The target was a bacterial HPr family phosphocarrier protein: MNTRLTVNLNDFAKARKFSNETSKFLSEIDVIRGRYVVDGKSALGILTIDLSKPVDVEIHSSDPYEIKRFNDIMGEFV

The starting antibody Fv, with its heavy chain (HC) and light chain (LC) each numbered sequentially, was: VH: QVQLVQSGAEVKKPGSSVKVSCKASGYIFTGDIVNWVRQAPGQGLEWMGWIVPLRGVAYYNPKFKGRVTITADKSTSTAYMELSSLRSEDTAVYYCARMNYHKGMVYWGQGTTVTVSS VL: DIVMTQSPDSLAVSLGERATINCRSSQSLLGSRGINRLEWYQQKPGQPPKLLIYKASTRASGVPDRFSGSGSGTDFTLTISSLQAEDVAVYYCFHSYNDLQTFGGGTKVEIK

The two are predicted to dock like this:
């Protein structure tokens, strides 16, 4: 199970659903494109990224249950 | 150099609408955010909403109960804020500000005075 | 909604003395990578606001060293180490932690 995944947020509906899902996690989540990093729970930040290309999402957790849930939920955006 | 130039002062009757424009010059940036902020006489700053012009996606302060519409025209680098059903308490200076997600509202328009009186 | 509470509402300080302004948020503004999404703005009479500090403690370009920001989470401070005449203004804290953004009520700083 991975703490960092590559996702596709290439339309507004996906990006909006993504931020709703990430907001349900207690651990910090980053959305990363190269050197550009935004808070993965922030629709404001996510909408500033060029979403025509895949981005990385990373959860900062050591809880195996939370990491499993992260992989399950993020799977719809992979 | 980046400038934000707003439309001129307006005098309006209660119940009418006002549309303020904010034209960016010296810059085209499709990932930036435009905020709208107002200030009633003698009062503090009040956030009204933001738009990401590239996406056409806007978000609003719910205090305005759907009376605010924020739009952008990418081809003219112009953002707009329309406030409907005007009341006397809407008398304020209205600012647009360009926000960099990592640094905040770095560039501000000069302000547009809107006066609502009967 | 995140409520931003500033104190004091007004502050009179002698030239060259320290001015201290507090801002408290109803929820933590600490986001990913340890970044507080808290900013300070200065507004002089008749002018639009000007960004002073972002990420709670980083000075914006061109802002004099006498301005510093500190704090994390829910409690933040703007300090003017040696007040100058040109620092007479209203100071606002502001958060962009989530989609709803809010200014504090402002703190008016005057020469004593």
């Amino acid at each position: 199970m991975n703490t960092r995944l590559t996702v596709n947020l290439n339309d507004f509906a996906k990006a909006r659903k993504f931020s709703n899902e990430t907001s349900k996690f207690l651990s910090e989540i980053d959305v990363i494109r190269g050197r550009y990093v935004v808070d993965g729970k922030s629709a404001l930040g996510i909408l500033t990224i060029d979403l025509s290309k895949p981005v990385d999402v990373e959860i900062h957790s050591s809880d195996p249950y939370e990491i499993k849930r992260f992989n399950d939920i993020m799977g719809e955006f992979v | 150099q980046v400038q934000l130039v707003q439309s001129g002062a307006e005098v309006k009757k209660p119940g009418s609408s006002v549309k303020v424009s904010c034209k960016a010059s010296g810059y085209i940036f499709t990932g930036d955010i435009v905020n709208w902020v107002r200030q009633a006489p003698g009062q503090g700053l009040e956030w009204m909403g933001w738009i990401v012009p590239l996406r056409g996606v806007a978000y609003y302060n719910p205090k305005f109960k759907g009376r605010v519409t924020i739009t952008a025209d990418k081809s003219t680098s112009t953002a707009y804020m329309e406030l409907s059903s005007l009341r006397s308490e809407d008398t304020a200076v209205y600012y647009c500000a360009r926000m960099n997600y990592h640094k905040g509202m770095v560039y501000w328009g000069q302000g547009t005075t809107v006066t609502v009186s009967s | 909604d995140i409520v931003m509470t500033q104190s004091p509402d007004s502050l009179a300080v002698s030239l060259g003395e320290r001015a201290t302004i507090n801002c408290r948020s109803s929820q933590s503004l600490l986001g990913s990578r340890g970044i507080n999404r808290l900013e300070w703005y200065q507004q002089k009479p008749g002018q639009p606001p000007k960004l002073l500090i972002y990420k709670a403690s980083t000075r914006a370009s061109g802002v004099p060293d006498r301005f510093s920001g500190s704090g994390s989470g829910t409690d933040f401070t703007l300090t003017i180490s040696s007040l100058q005449a040109e620092d007479v203004a209203v100071y606002y804290c502001f958060h962009s932690y989530n989609d709803l953004q809010t200014f504090g009520g402002g703190t008016k700083v005057e020469i004593k």

Every structure and outcome here came from computational prediction, not from experiment.

The first candidate, HC V57S + LC S32G + LC D99T, came out behind the starting design in the prediction. HC Ser57 still touched target Phe12 but lost the valine's contact with Leu47. LC Gly32 had no hydroxyl to offer target Asp30, and LC Thr99 traded a hydrogen bond to the target's Leu44 backbone for contact with Ala43. Any of these could have mattered.

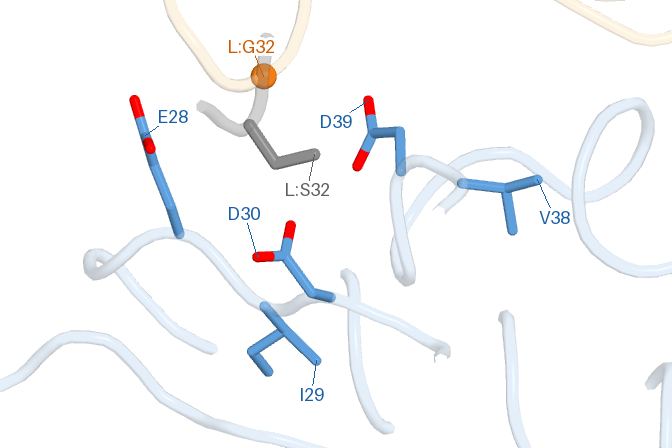
LC S32G near target Asp30 and Asp39, with the old side chain gray, the new one orange and target residues blue. Dashes in these pictures mark polar contacts in a single prediction; a bond that most other predictions lack is treated as absent in the text.

LC S96G left the prediction essentially unchanged, and the starting design remained the current lead. This CDR-L3 serine had only grazed target Leu44, so glycine's lack of contact apparently cost little.

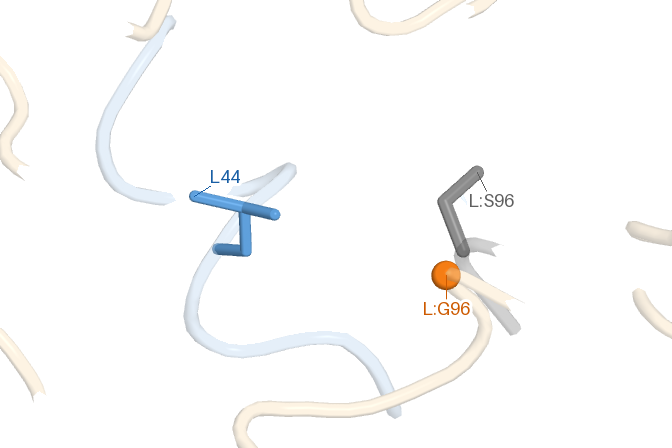
LC S96G beside target Leu44.

With HC G31P + Y101E, the modelled interface deteriorated sharply, and the antibody could not be placed reliably. HC Tyr101, in CDR-H3, had lain against target Val38, Leu44 and Gly45 and hydrogen-bonded to the Asp39 backbone. Glutamate probably suited that largely nonpolar patch poorly, though the proline may also have strained CDR-H1.

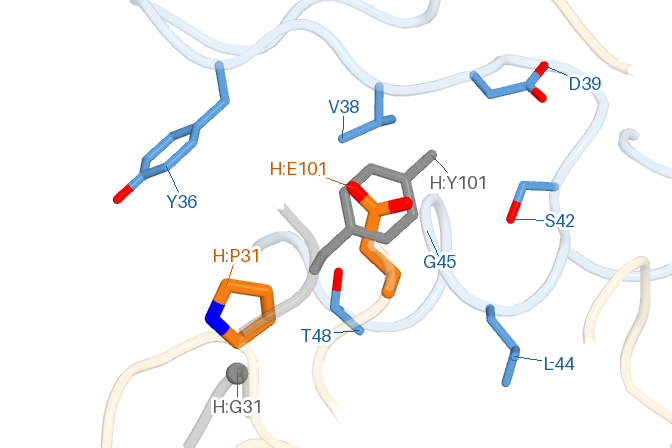
HC Y101E + G31P with target Val38, Asp39, Leu44 and Gly45.

HC Y101F + LC G31A + LC S32G was a large predicted loss, again without a trustworthy binding mode. Phenylalanine kept the ring but lacked the hydroxyl that presumably bonded to the target's Asp39 backbone. The serine that bonded to target Asp30 went too, so the cause was not isolated.

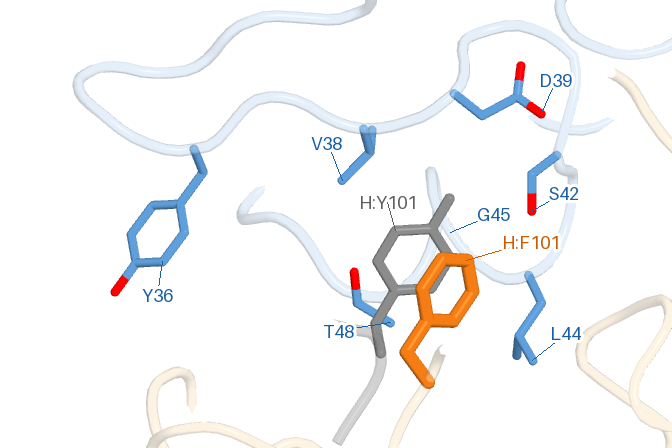
HC Y101F near target Val38, Asp39 and Gly45.

LC G31A + S32N was predicted to bind more tightly and became the current lead. LC Ala31, like the glycine, only brushed target Glu28 and Asp39. LC Asn32 kept the hydrogen bond to target Asp30 and, in place of a bond to Asp39, made one to the Val38 backbone. Its longer amide plausibly bridged these polar groups better than serine.

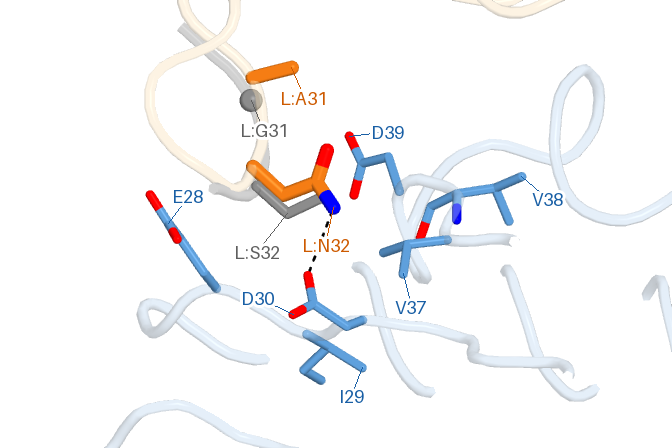
LC S32N + G31A with target Glu28, Asp30, Val38 and Asp39.

HC G31L + HC Y59T + LC N32Y came out behind in the prediction. LC Tyr32 lay along target Val37, Val38 and Asp39 and bonded to the Val37 backbone, but gave up asparagine's bonds to Asp30 and Val38, perhaps a poor exchange. HC Leu31 found no lasting partner, and HC position 59 stayed peripheral.

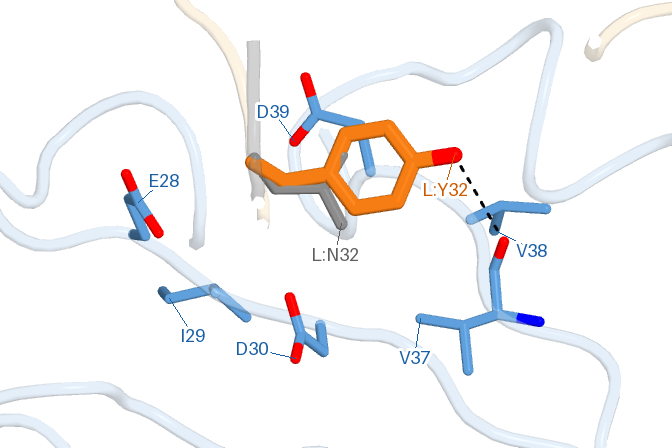
LC N32Y near target Asp30, Val37, Val38 and Asp39.

HC Y101H alone was predicted to bind far more weakly, with no dependable placement on the target. Histidine is shorter and more polar than tyrosine, and probably could not both cover target Val38 and Gly45 and reach the Asp39 backbone.

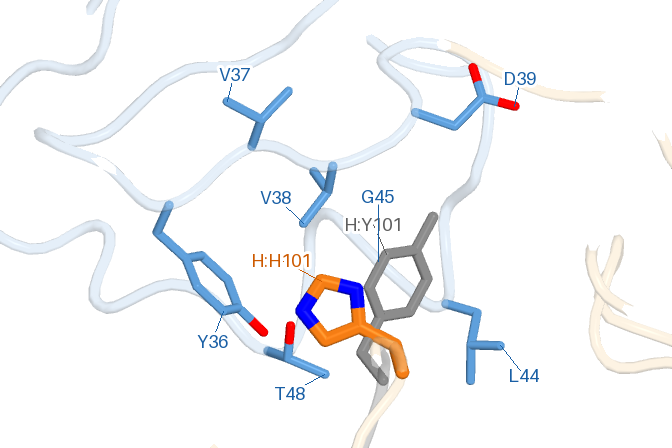
HC Y101H laid onto the earlier design's pose, near target Val38, Asp39 and Gly45.

The modelled interface improved with HC R55N, which was carried forward. The CDR-H2 arginine had rested on target Leu47 and Leu51 while bonding to the Ile49 backbone. Asparagine bonded to the Leu47 backbone instead, suggesting that a compact, neutral amide fitted this helix end better.

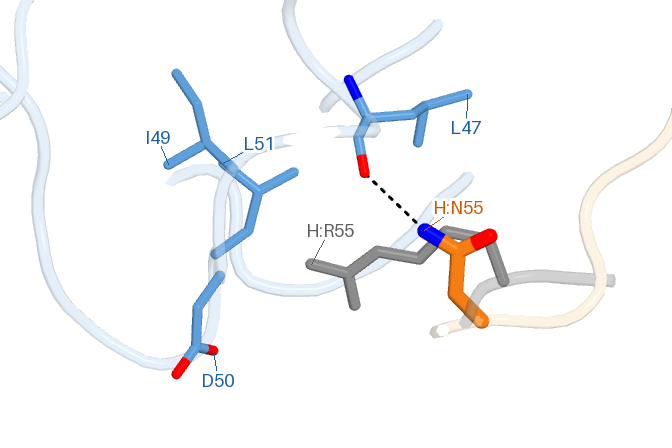
HC R55N with target Leu47, Ile49 and Leu51.

LC N32R + R33K + G34M fell far behind in the prediction. LC Arg32 formed a salt bridge with target Asp30 but lost the Val38 backbone bond. LC Lys33 paired with target Glu28, abandoning arginine's hold on Asp30 and Val37, while LC Met34 stayed marginal. HC Tyr101 also lost its bond to target Asp39. Charge matching alone seemed insufficient at this acidic patch.

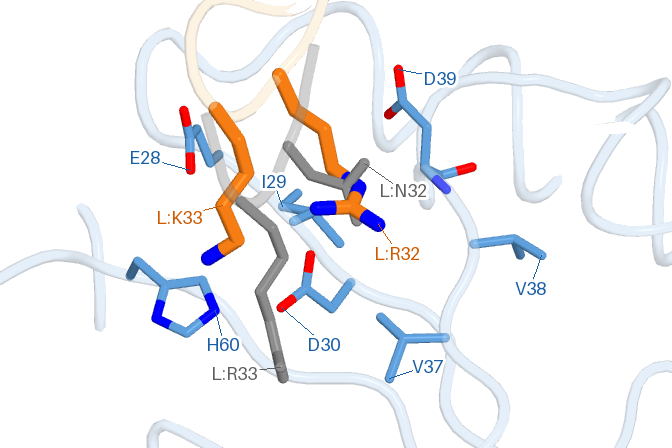
LC N32R + R33K with target Glu28, Asp30, Val37 and Val38.

A large predicted loss followed HC V57Y + H102V. HC Tyr57 kept valine's contacts with target Phe12 and Leu47 and added a bond to the Phe12 backbone. HC Val102, however, lost histidine's contact with target Tyr36 and its bond to the Val37 backbone, and the backbone bonds from HC Tyr101 to target Asp39 and LC Asn32 to target Val38 disappeared. Removing the histidine was the likelier cause.

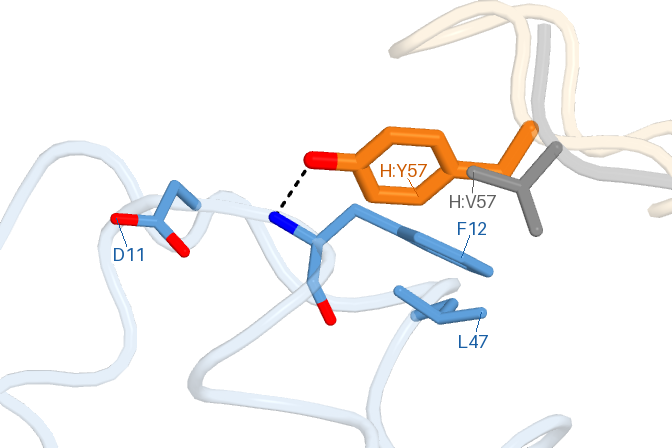
HC V57Y beside target Phe12 and Leu47.

HC F29Q + G31R + L54R came out ahead in the prediction and became the current lead. HC Arg31 reached target Tyr36 and Thr48, where glycine had made no stable contact. Where leucine had only skimmed the surface, HC Arg54 met target Asp50 and bonded to the backbone of Leu47, Thr48 and Ile49, as suits a guanidinium facing the free carbonyls at a helix end. HC position 29 stayed out of contact. These additions apparently outweighed losses elsewhere, including LC Asp99's bond to target Leu44.

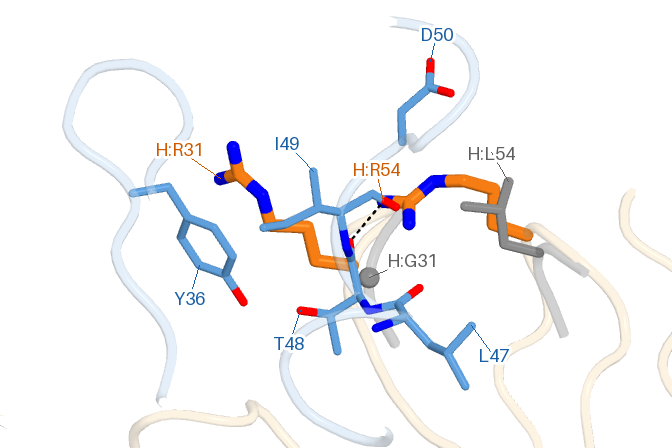
HC L54R + G31R with target Tyr36, Leu47, Thr48, Ile49 and Asp50.

LC A31K + R33A was predicted to bind much more weakly. LC Lys31 gained a salt bridge with target Asp39, but LC Ala33 lost all of arginine's interactions with target Glu28, Asp30 and Val37, and LC Asn32 let go of Val38. The new ion pair seemed a poor substitute for that network.

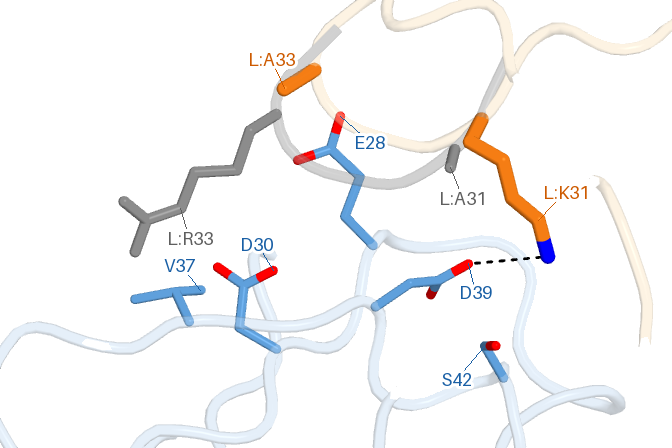
LC R33A + A31K near target Glu28, Asp30, Val37 and Asp39.

The modelled interface deteriorated markedly with HC V57F + Y101M. HC Phe57 touched the same target residues as valine, Phe12 and Leu47. HC Met101 retained target Val38 but lost Gly45 and the Asp39 backbone bond, suggesting that hydrophobic bulk could not replace tyrosine.

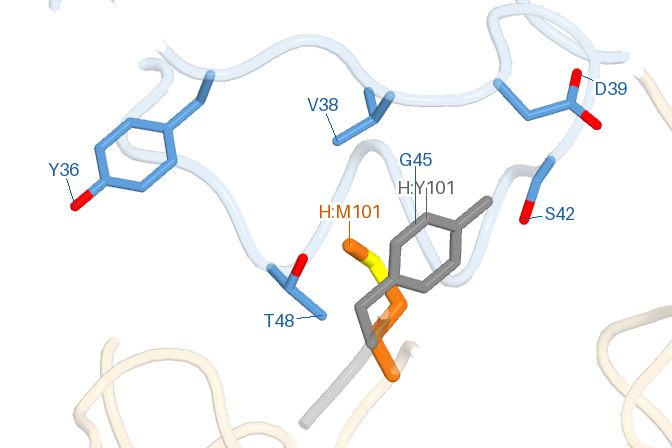
HC Y101M near target Val38, Asp39 and Gly45.

HC R31M + N55D was a predicted loss. HC Met31 still met target Tyr36 but no longer Thr48. HC Asp55 lost asparagine's contact with target Phe12 and its bond to the Leu47 backbone, plausibly because a carboxylate cannot donate a hydrogen bond to a carbonyl.

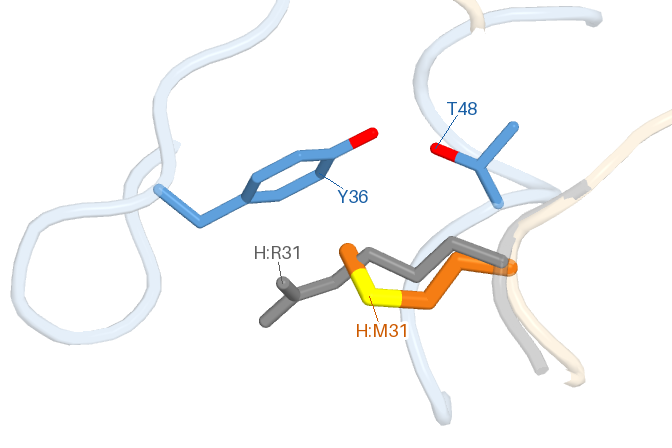
HC R31M beside target Tyr36 and Thr48.

HC I33T + R54S came out well behind in the prediction. HC Thr33 only grazed target Leu44 and Thr48, which isoleucine had covered, and HC Ser54 was apparently too short to reach the backbone from Leu47 to Ile49. Packing and hydrogen bonding were lost together, so their shares could not be separated.

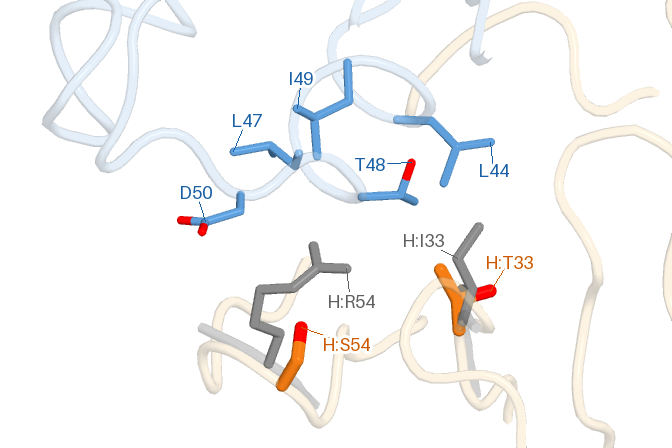
HC R54S + I33T with target Leu44, Leu47, Thr48, Ile49 and Asp50.

LC R33E by itself brought a large predicted loss and left no credible docking position. Replacing the arginine that paired with target Asp30 probably turned attraction into repulsion, with target Glu28 also close by.

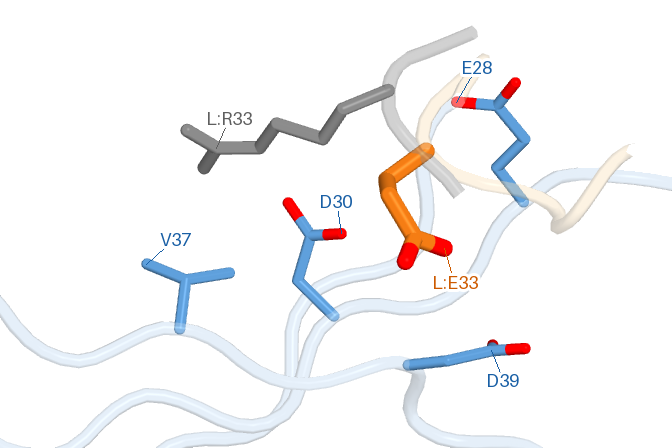
LC R33E laid onto the earlier design's pose, near target Glu28, Asp30 and Val37.

HC Y101N + LC N32A was predicted to bind far more weakly, and its placement too was uncertain. HC Asn101 lacked the ring that had covered target Val38 and Gly45, while LC Ala32 had no amide for target Asp30 or the Val38 backbone. Both changes probably hurt.

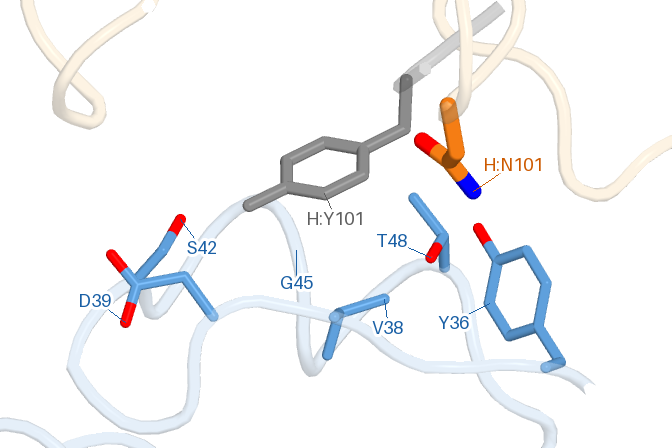
HC Y101N laid onto the earlier design's pose, near target Val38, Asp39 and Gly45.

The best design overall therefore carried HC F29Q + G31R + L54R + R55N and LC G31A + S32N. It came out far ahead of the start in the prediction, with a confidently modelled interface: VH: QVQLVQSGAEVKKPGSSVKVSCKASGYIQTRDIVNWVRQAPGQGLEWMGWIVPRNGVAYYNPKFKGRVTITADKSTSTAYMELSSLRSEDTAVYYCARMNYHKGMVYWGQGTTVTVSS VL: DIVMTQSPDSLAVSLGERATINCRSSQSLLANRGINRLEWYQQKPGQPPKLLIYKASTRASGVPDRFSGSGSGTDFTLTISSLQAEDVAVYYCFHSYNDLQTFGGGTKVEIK

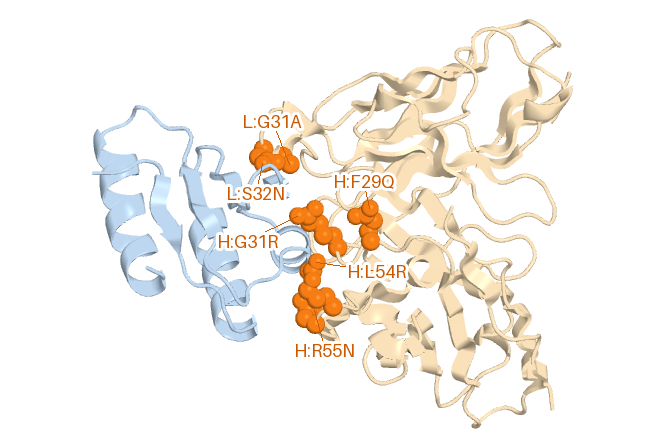
The final complex, with the target pale blue, the antibody pale orange and side chains that differ from the start as orange spheres.

The predictions favored tyrosine at HC 101, covering target Val38 and Gly45 and bonding to the Asp39 backbone; every candidate that replaced it fell far behind, although only histidine was tried alone. Beside it, HC His102 engaged target Tyr36 and Val37. At the acidic patch around target Asp30, they favored arginine at LC 33 and asparagine at LC 32, the latter introduced together with LC Ala31.

The target's Phe12, Leu44 and Leu47 were met by nonpolar side chains, HC Ile33, Trp50, Val52 and Val57. The backbone at the nearby helix end suited hydrogen-bond donors, HC Asn55 and Arg54, while HC Arg31 reached target Tyr36 and Thr48; the arginines were never tested separately. LC Asp99 ended up paired with target Arg16.

The predictions argued against acidic residues at LC 33 and probably HC 55, against shortening the side chains that made these contacts, and against adding salt bridges at the expense of the existing hydrogen-bond network.